The target was a bacterial phosphocarrier protein of the HPr family. The site in question combined its first β-strand with the face of a neighboring helix, where nonpolar side chains lay among charged ones.

The target sequence was: MEFRASFVINNKLGLHARPAAKLAKLACAYKAQVFLVRAGQMADAKSVLDILTLACPPGTNLEVVAKGPDAEEAIEAILKLVKEKFGEE

The binder, a nanobody of 122 residues, began as: EVQLVESGGGLVQPGGSLRLSCAASGFTFSSYSMSWVRQAPGKGLEWIGRITSDYITLYNPSLKSLVTISRDNSKNTLYLQMNSLRAEDTATYYCARDKDDTYSFTINADIWGQGTTVTVSS

Folding the sequences together gives this model.
């Protein structure tokens, strides 16, 4: 069963190295596979380098996709991190 | 009074597309999470998905239908875009206001519209 949600990058500097690291660290706490998707390009959300390949400035629309035993919890946690702007402005 | 009024339903061929609208009134639309729910003939309610007040969308992981939920807060309108429609998408589609802004994958509605019927048939 595959859980999906979409969101907009709303922090001032976009999905650069620091928020990518926070996202990857959060995703690694879950057993589920977690991916970010931008315009058909898929990145492993547990990999900082993969996340950075998406090159997401502020205003970018992303999809998060999770599959596994704790996938729903993983997505909920990621959405909360996004809402908090990864702890940035 | 709080109202939700769905429109855009009708007869469509398999493989076709349809956009449903839900006009909201009587409350601050931009402050609420909104859901689409459907009920096929003789079946229970199936939550399709939701869009939060800050434009986060969540979709039912069991749903095989190709749908996109959007909203226009300036028009107090919720939308459901359905593509590549199949006979099993035949249902009454309901607009619903969620009790609160939530990231859960379940129904959490306190106000319902009267529904609009979509029939997918050749």
């Amino acid at each position: 069963m595959e859980f999906r949600a979409s969101f907009v990058i709303n922090n001032k500097l976009g999905l650069h190295a620091r928020p990518a690291a926070k996202l990857a660290k959060l995703a690694c706490a879950y057993k589920a596979q977690v991916f970010l998707v931008r315009a058909g390009q898929m990145a492993d959300a547990k990999s900082v380098l993969d996340i950075l390949t998406l090159a997401c400035p502020p205003g970018t629309n992303l999809e998060v996709v999770a599959k596994g035993p704790d996938a729903e919890e993983a997505i909920e946690a990621i959405l909360k991190l996004v809402k908090e702007k990864f702890g940035e402005e | 009074e709080v109202q939700l009024v769905e429109s855009g339903g009708g007869l469509v061929q398999p493989g076709g597309s349809l956009r449903l609208s839900c006009a909201a009134s009587g409350f601050t639309f931009s402050s609420y999470s909104m859901s689409w729910v459907r009920q096929a003939p003789g079946k229970g309610l199936e939550w399709i998905g939701r869009i939060t007040s800050d434009y986060i969308t969540l979709y039912n992981p069991s749903l095989k239908s190709l749908v996109t939920i959007s909203r226009d807060n300036s028009k107090n309108t919720l939308y459901l875009q359905m593509n590549s429609l199949r006979a099993e998408d035949t249902a009454t589609y309901y607009c619903a206001r969620d009790k609160d802004d939530t990231y859960s994958f379940t129904i959490n509605a306190d106000i319902w519209g009267q529904g609009t019927t979509v029939t997918v048939s050749s």

Residues were numbered sequentially along each chain, not by an antibody scheme. In the starting complex, binder residues 56 to 59 of CDR2 met R4 and S6 on the target's strand and L79 on its helix. CDR3 reached the helix and target F3, while framework residue P61 rested on target M1 and F3. All structures and binding outcomes here were computed predictions, not measured results. Each candidate was compared with the parent sequence, the best design up to that point.

The first candidate changed L to H at position 58 in CDR2, where the leucine had packed against target L79. The modelled interaction became much weaker, and no reliable pose was found. A polar imidazole was probably a poor substitute in a contact between two leucines. The parent sequence was kept.

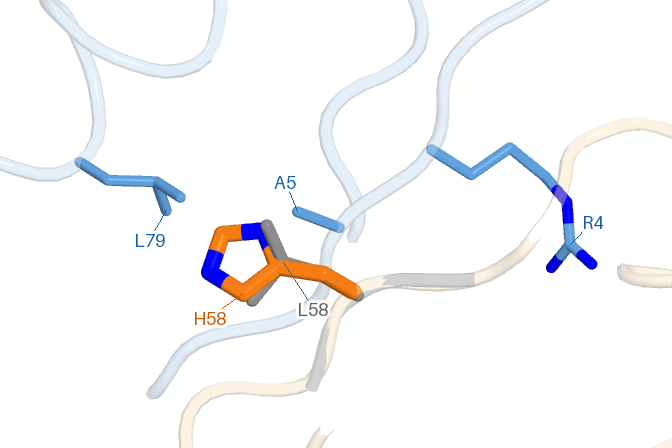
L to H at position 58, overlaid on the parent's pose, with the old side chain in gray, the new one in orange and target R4, A5 and L79 in blue. In every panel, a dashed line is a polar contact in that particular model; the text counts only contacts that most of the models share.

Two CDR3 mutations came together: D to G at position 101 and F to E at position 105. The aspartate had only grazed target K83, whereas the phenylalanine lay against target F3, E72 and I75. The pair was computed to be strongly unfavorable and was dropped. No dependable geometry emerged. A charge in place of the ring was a plausible cause, although the two mutations were not separated.

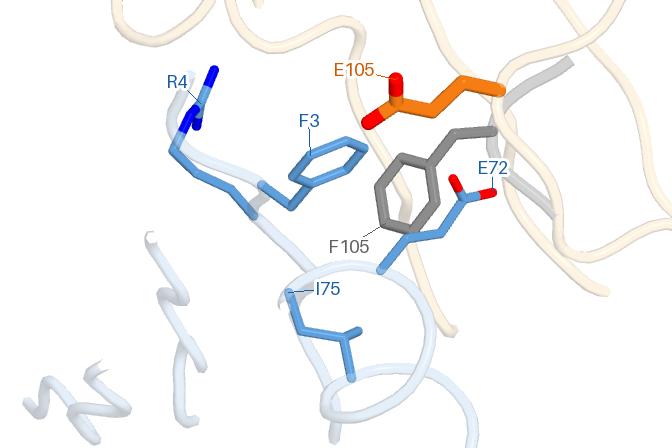
F to E at position 105, overlaid on the parent's pose, with target F3, R4, E72 and I75.

The next candidate combined D to Y at position 54 with T to L at position 57, both in CDR2. Binder D54 had brushed target K83, and T57 had bonded to target S6 backbone to backbone, with a further hydrogen bond besides. This was a poorer predicted binder, so neither mutation was retained. Its placement was uncertain, leaving lost hydrogen bonding and added bulk as possible explanations.

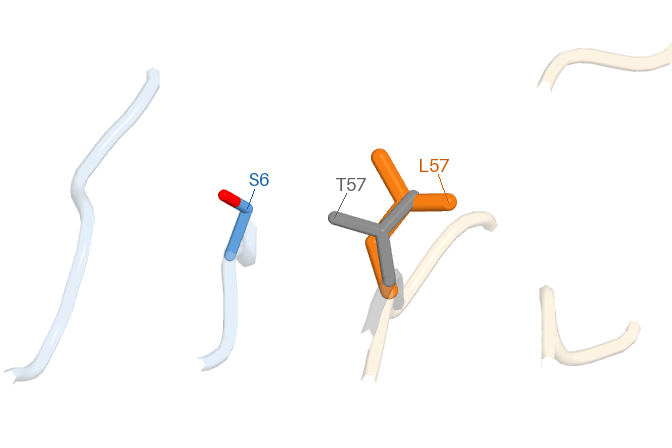
T to L at position 57, beside target S6.

A single mutation, F to D at position 105, removed the ring that touched target F3, E72 and I75. The candidate was far inferior by the score and had no trustworthy pose. A short carboxylate presumably could not cover the nonpolar surface and may have been repelled by target E72. Phenylalanine stayed.

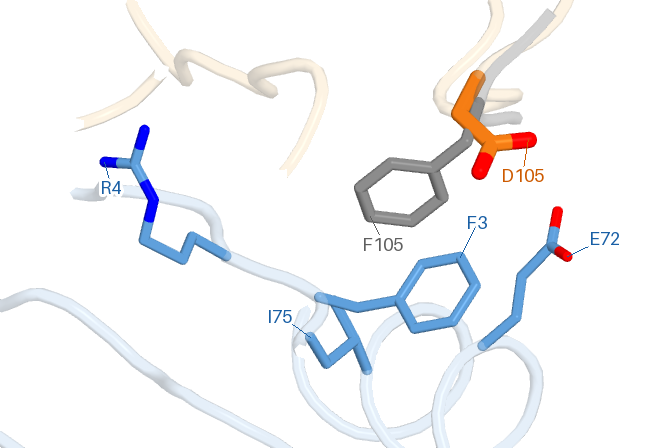
F to D at position 105, overlaid on the parent's pose, with target F3, R4, E72 and I75.

I to D at position 56 in CDR2 was paired with Y to H at position 103 in CDR3. Both original residues had leaned on target L79, and the tyrosine also on K80. By the model, this candidate was much less likely to bind, and it was set aside. Its contacts could not be assigned. Greater polarity around target L79 was a likely cost, but neither mutation could be blamed alone.

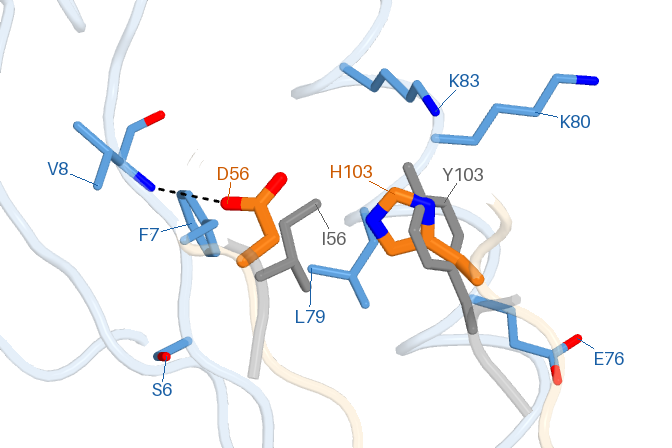
I to D at position 56 and Y to H at position 103, with target S6, F7, L79 and K80 among the residues drawn.

Y to L at position 103 put an aliphatic side chain where the tyrosine had met target L79 and K80. The modelled interaction grew stronger, and this became the parent sequence. Leucine kept both contacts, while target K83 gained packing from binder I56 and a salt bridge to binder D101. The smaller residue may have let the loops settle closer to the helix.

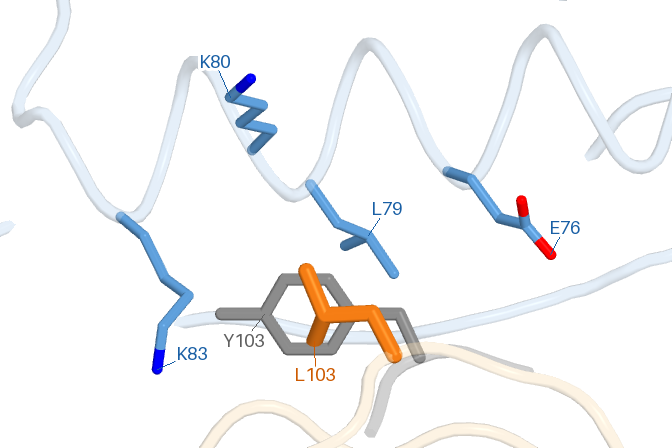
Y to L at position 103, facing target E76, L79, K80 and K83.

In CDR2, Y to N at position 59 replaced a residue that had packed on target R4 and hydrogen-bonded to its backbone. Predicted binding was essentially unchanged, and the parent sequence stood. The asparagine made only glancing contact with R4, so the contacts did not explain why the exchange cost so little.

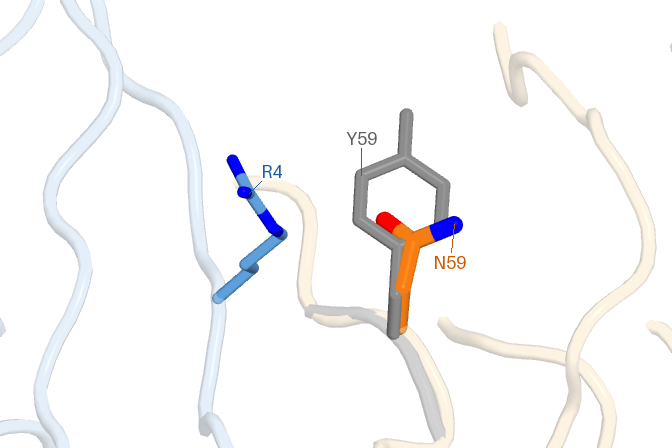
Y to N at position 59, next to target R4.

Another candidate carried Y to S at position 59 and F to I at position 105. The tyrosine had engaged target R4, and the phenylalanine target F3, E72 and I75. The result was a far poorer predicted binder, without a credible pose, and it was discarded. Since asparagine had been tolerated at position 59, suspicion fell on position 105, though neither mutation was tried alone.

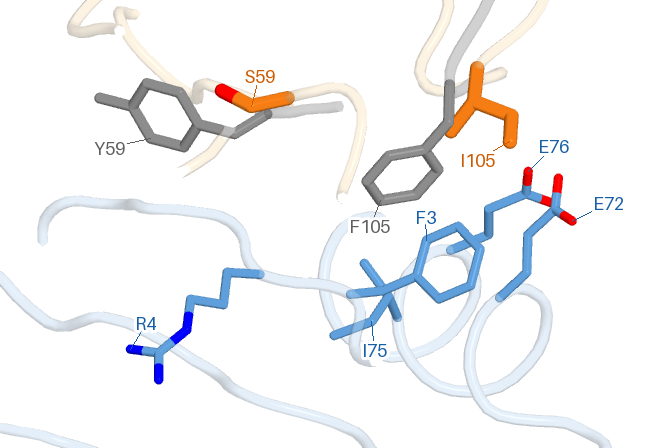
Y to S at position 59 and F to I at position 105, with target F3, R4, E72, I75 and E76.

F to M at position 105 exchanged the ring lying on target F3, E72 and I75 for a flexible nonpolar chain. The mutation was computed to be unfavorable and was not kept. Of those partners, methionine held only F3, and a new hydrogen bond from the backbone of binder V67 to target R4 did not compensate. Shape appeared to matter here as well as hydrophobicity.

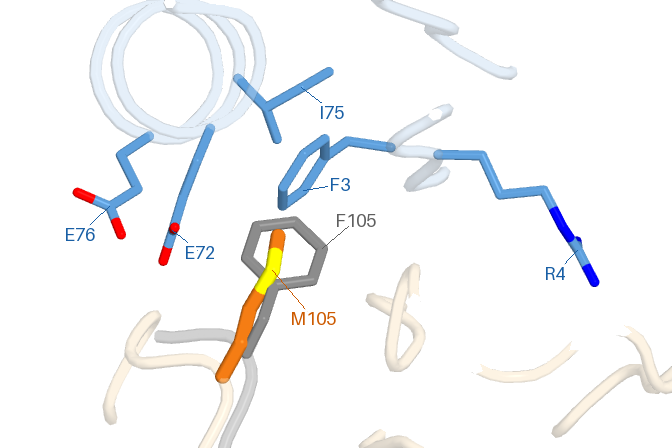
F to M at position 105, among target F3, R4, E72, I75 and E76.

Y to D at position 55 accompanied T to N at position 57. In the parent sequence, these CDR2 residues had respectively skimmed target S6 and F7 and paired with the backbone of S6. The candidate was markedly inferior by the score and went no further. Yet binder N57 kept the backbone bond and added hydrogen bonding and packing with S6, while D55 lightly touched target S6, F7 and V8. These contacts did not account for the loss; the cost of stripping water from polar groups may have contributed.

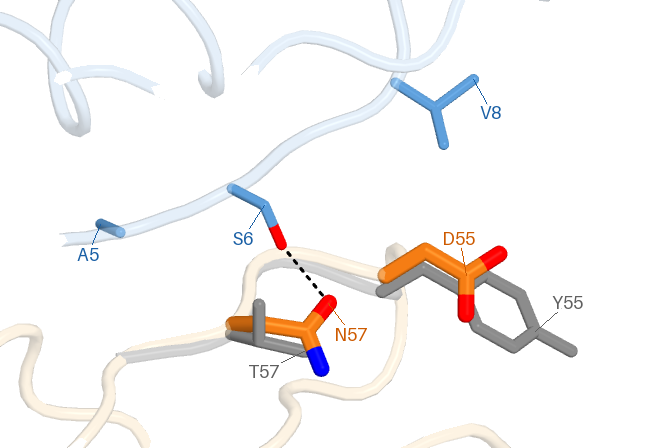
Y to D at position 55 and T to N at position 57, along target A5, S6 and V8.

With L to Y at position 58, a larger side chain replaced the leucine that sat against target L79. Binding became far less likely, by the model, and the complex could not be placed with confidence. Taken with the histidine result, this suggested a space suited to a compact aliphatic group rather than a ring. Leucine was retained.

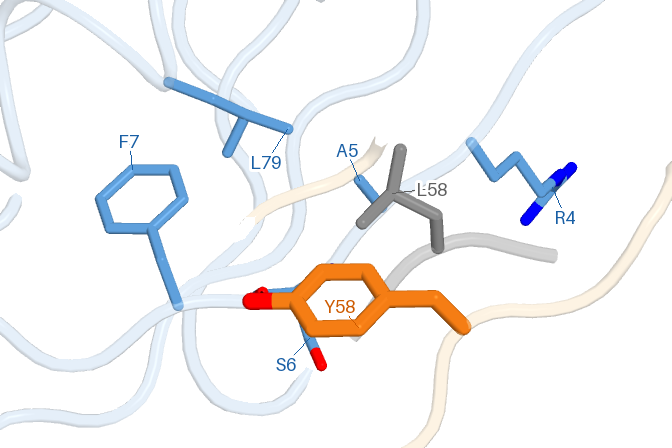
L to Y at position 58, with target R4, A5, S6, F7 and L79.

D to W at position 101 altered the CDR3 residue that formed a salt bridge with target K83. The modelled interaction weakened, so aspartate remained. Tryptophan packed against the lysine, but the charge pair was gone and binder I56 lost its own contact with K83. The lysine seemed better served by an opposite charge than by a broad ring.

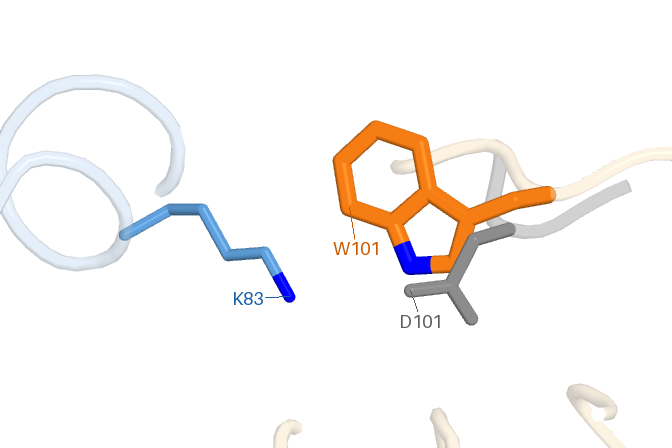
D to W at position 101, beside target K83.

T to I at position 57 was then combined with S to R at position 104. The threonine had shared a backbone hydrogen bond with target S6, and the CDR3 serine had scarcely reached target E76. This candidate was superior by the score, and both mutations entered the parent sequence. Isoleucine preserved the backbone bond and arginine remained at the fringe of E76, so the contacts offered no clear cause. Isoleucine's preference for strands or arginine's attraction to the glutamate could have helped, but their effects were not isolated.

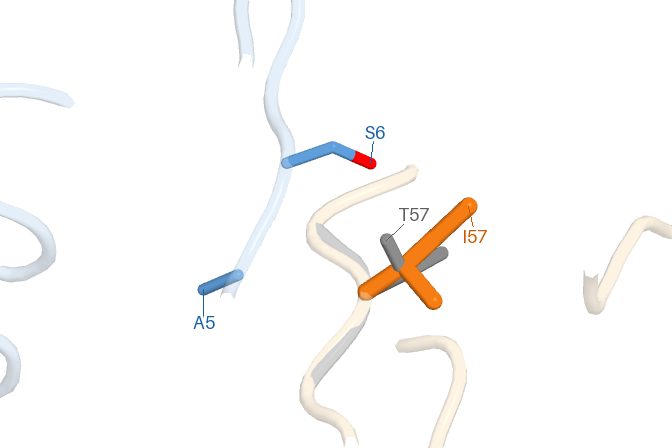
T to I at position 57, alongside target A5 and S6.

L to D at position 103 introduced a carboxylate where the leucine by then touched target L79, K80 and K83. It was computed to be highly unfavorable, gave no convincing pose and was rejected. Despite the nearby positive charges, this position probably depended on nonpolar contact with L79 and the hydrocarbon stems of the lysines.

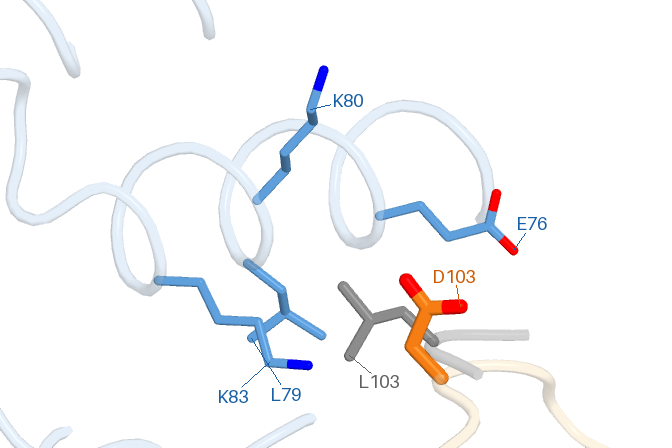
L to D at position 103, facing target E76, L79, K80 and K83.

F to M at position 105 recurred in the updated parent sequence, whose phenylalanine still covered target F3, E72 and I75. The candidate was a much poorer predicted binder and was not adopted. Methionine again packed only on F3, and this time binder Y59 lost its backbone bond to target R4. The ring may therefore have helped hold CDR2 in position as well.

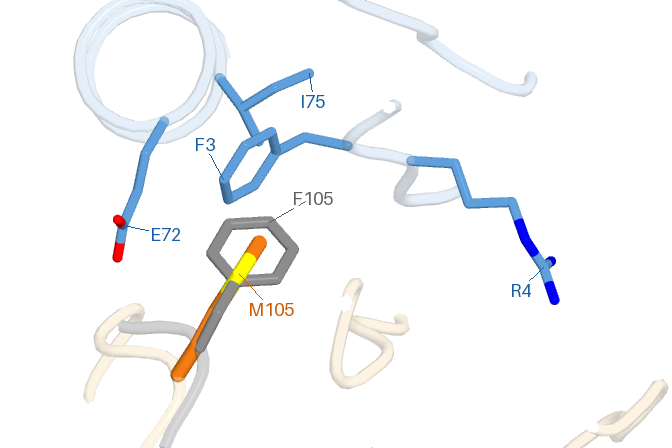
F to M at position 105, with target F3, R4, E72 and I75.

F to N at position 105 substituted a small neutral amide for the same ring on target F3, E72 and I75. The modelled interaction weakened sharply, with no well-defined complex, and the parent sequence stood. Because asparagine carried no charge, repulsion was unlikely to be the whole explanation for the acidic variants. Loss of the aromatic surface was the common feature.

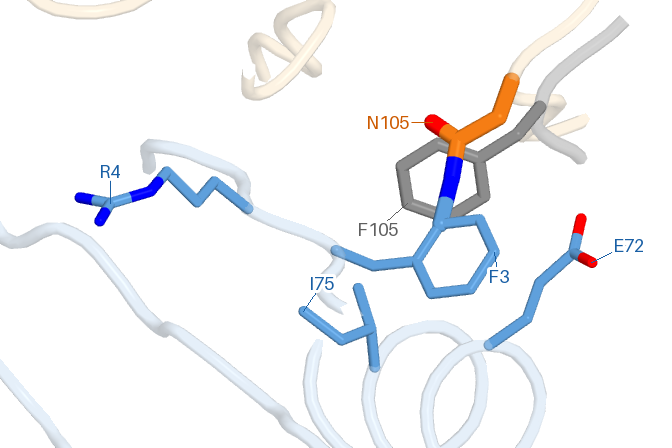
F to N at position 105, near target F3, R4, E72 and I75.

Y to W at position 59 enlarged the aromatic residue that lay on target R4 and bonded to its backbone. The candidate was more likely to bind, by the model, and became the parent sequence. Tryptophan kept those interactions and extended its packing to target A5 and S6, while binder F105 gained a backbone hydrogen bond to target E72. The indole probably helped by covering more of the strand.

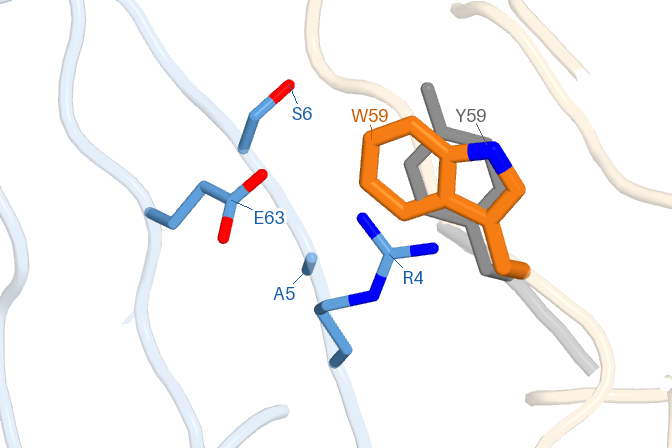
Y to W at position 59, with target R4, A5, S6 and E63.

W to R at position 59 replaced that tryptophan, with its backbone bond to target R4 and its packing from R4 to S6. This candidate was inferior by the score, and tryptophan was kept. Arginine formed a salt bridge with target E63 but gave up the strand contacts. The charge pair was apparently worth less than the indole's broad coverage.

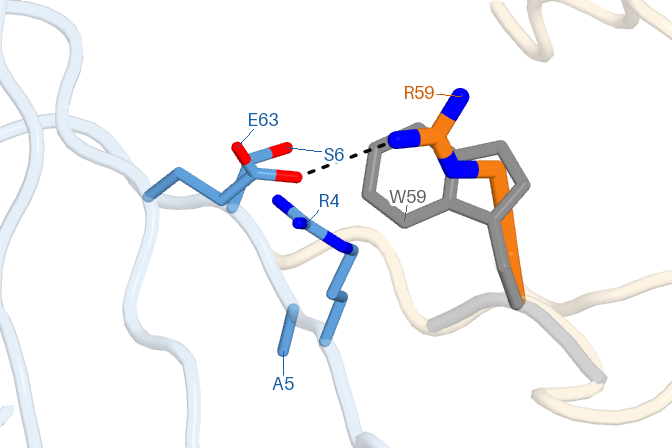
W to R at position 59, with target R4, A5, S6 and E63.

L to D at position 58 placed an acid where the leucine had contacted target L79. The mutation was computed to be severely unfavorable and was not carried forward. No reliable arrangement was obtained, but burying a charge against a nonpolar side chain was a likely penalty, consistent with the preference for leucine over histidine and tyrosine.

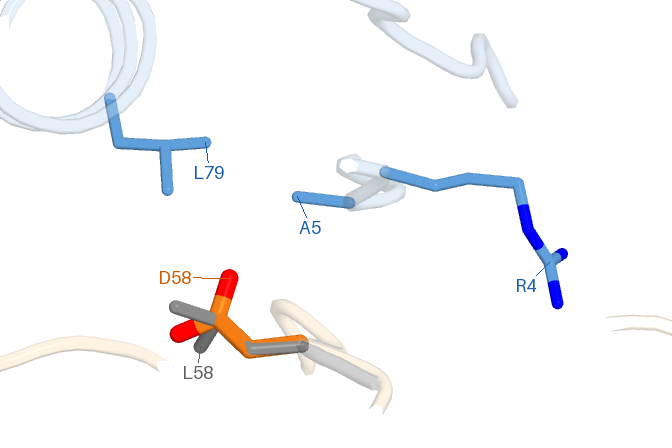
L to D at position 58, overlaid on the parent's pose, with target R4, A5 and L79.

The best design overall carried T to I at position 57, Y to W at position 59, Y to L at position 103 and S to R at position 104. It was a far better predicted binder than the starting design, and its interface was modelled with confidence.

Its sequence was: EVQLVESGGGLVQPGGSLRLSCAASGFTFSSYSMSWVRQAPGKGLEWIGRITSDYIILWNPSLKSLVTISRDNSKNTLYLQMNSLRAEDTATYYCARDKDDTLRFTINADIWGQGTTVTVSS

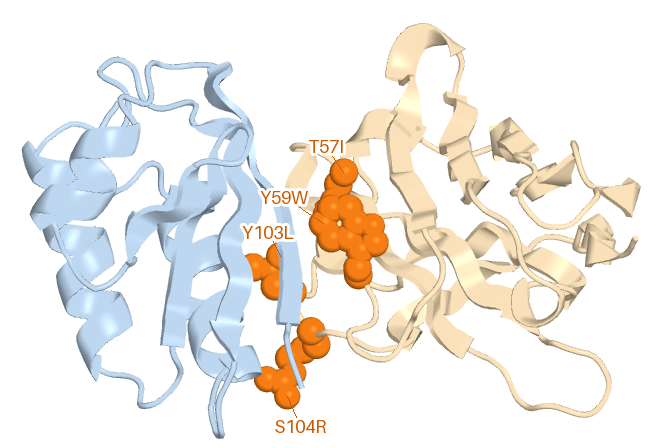
The whole final complex, with the target in pale blue, the binder in pale orange and the side chains that differ from the start as orange spheres.

Against this target, the predictions favored a nonpolar core, with binder I56, L58 and L103 gathered around target L79 and binder F105 spread over target F3, R4, E72 and I75. Position 58 preferred leucine to every alternative tried, and position 105 preferred phenylalanine even to methionine. At position 103, leucine was favored over tyrosine and strongly over aspartate.

Along the strand, the favored design paired the backbones of binder residues 57 and 59 with target S6 and R4, with tryptophan the best side chain tried at 59, while binder P61 packed on target M1 and F3. Binder I57 and R104 were supported only as a pair. Acidic residues had a place at binder positions 54 and 101, both of which formed salt bridges with target K83. The predictions argued against acids at binder positions 58, 103 and 105, against rings at 58, and against giving up the ring at 105 or trading the charge at 101 for bulk.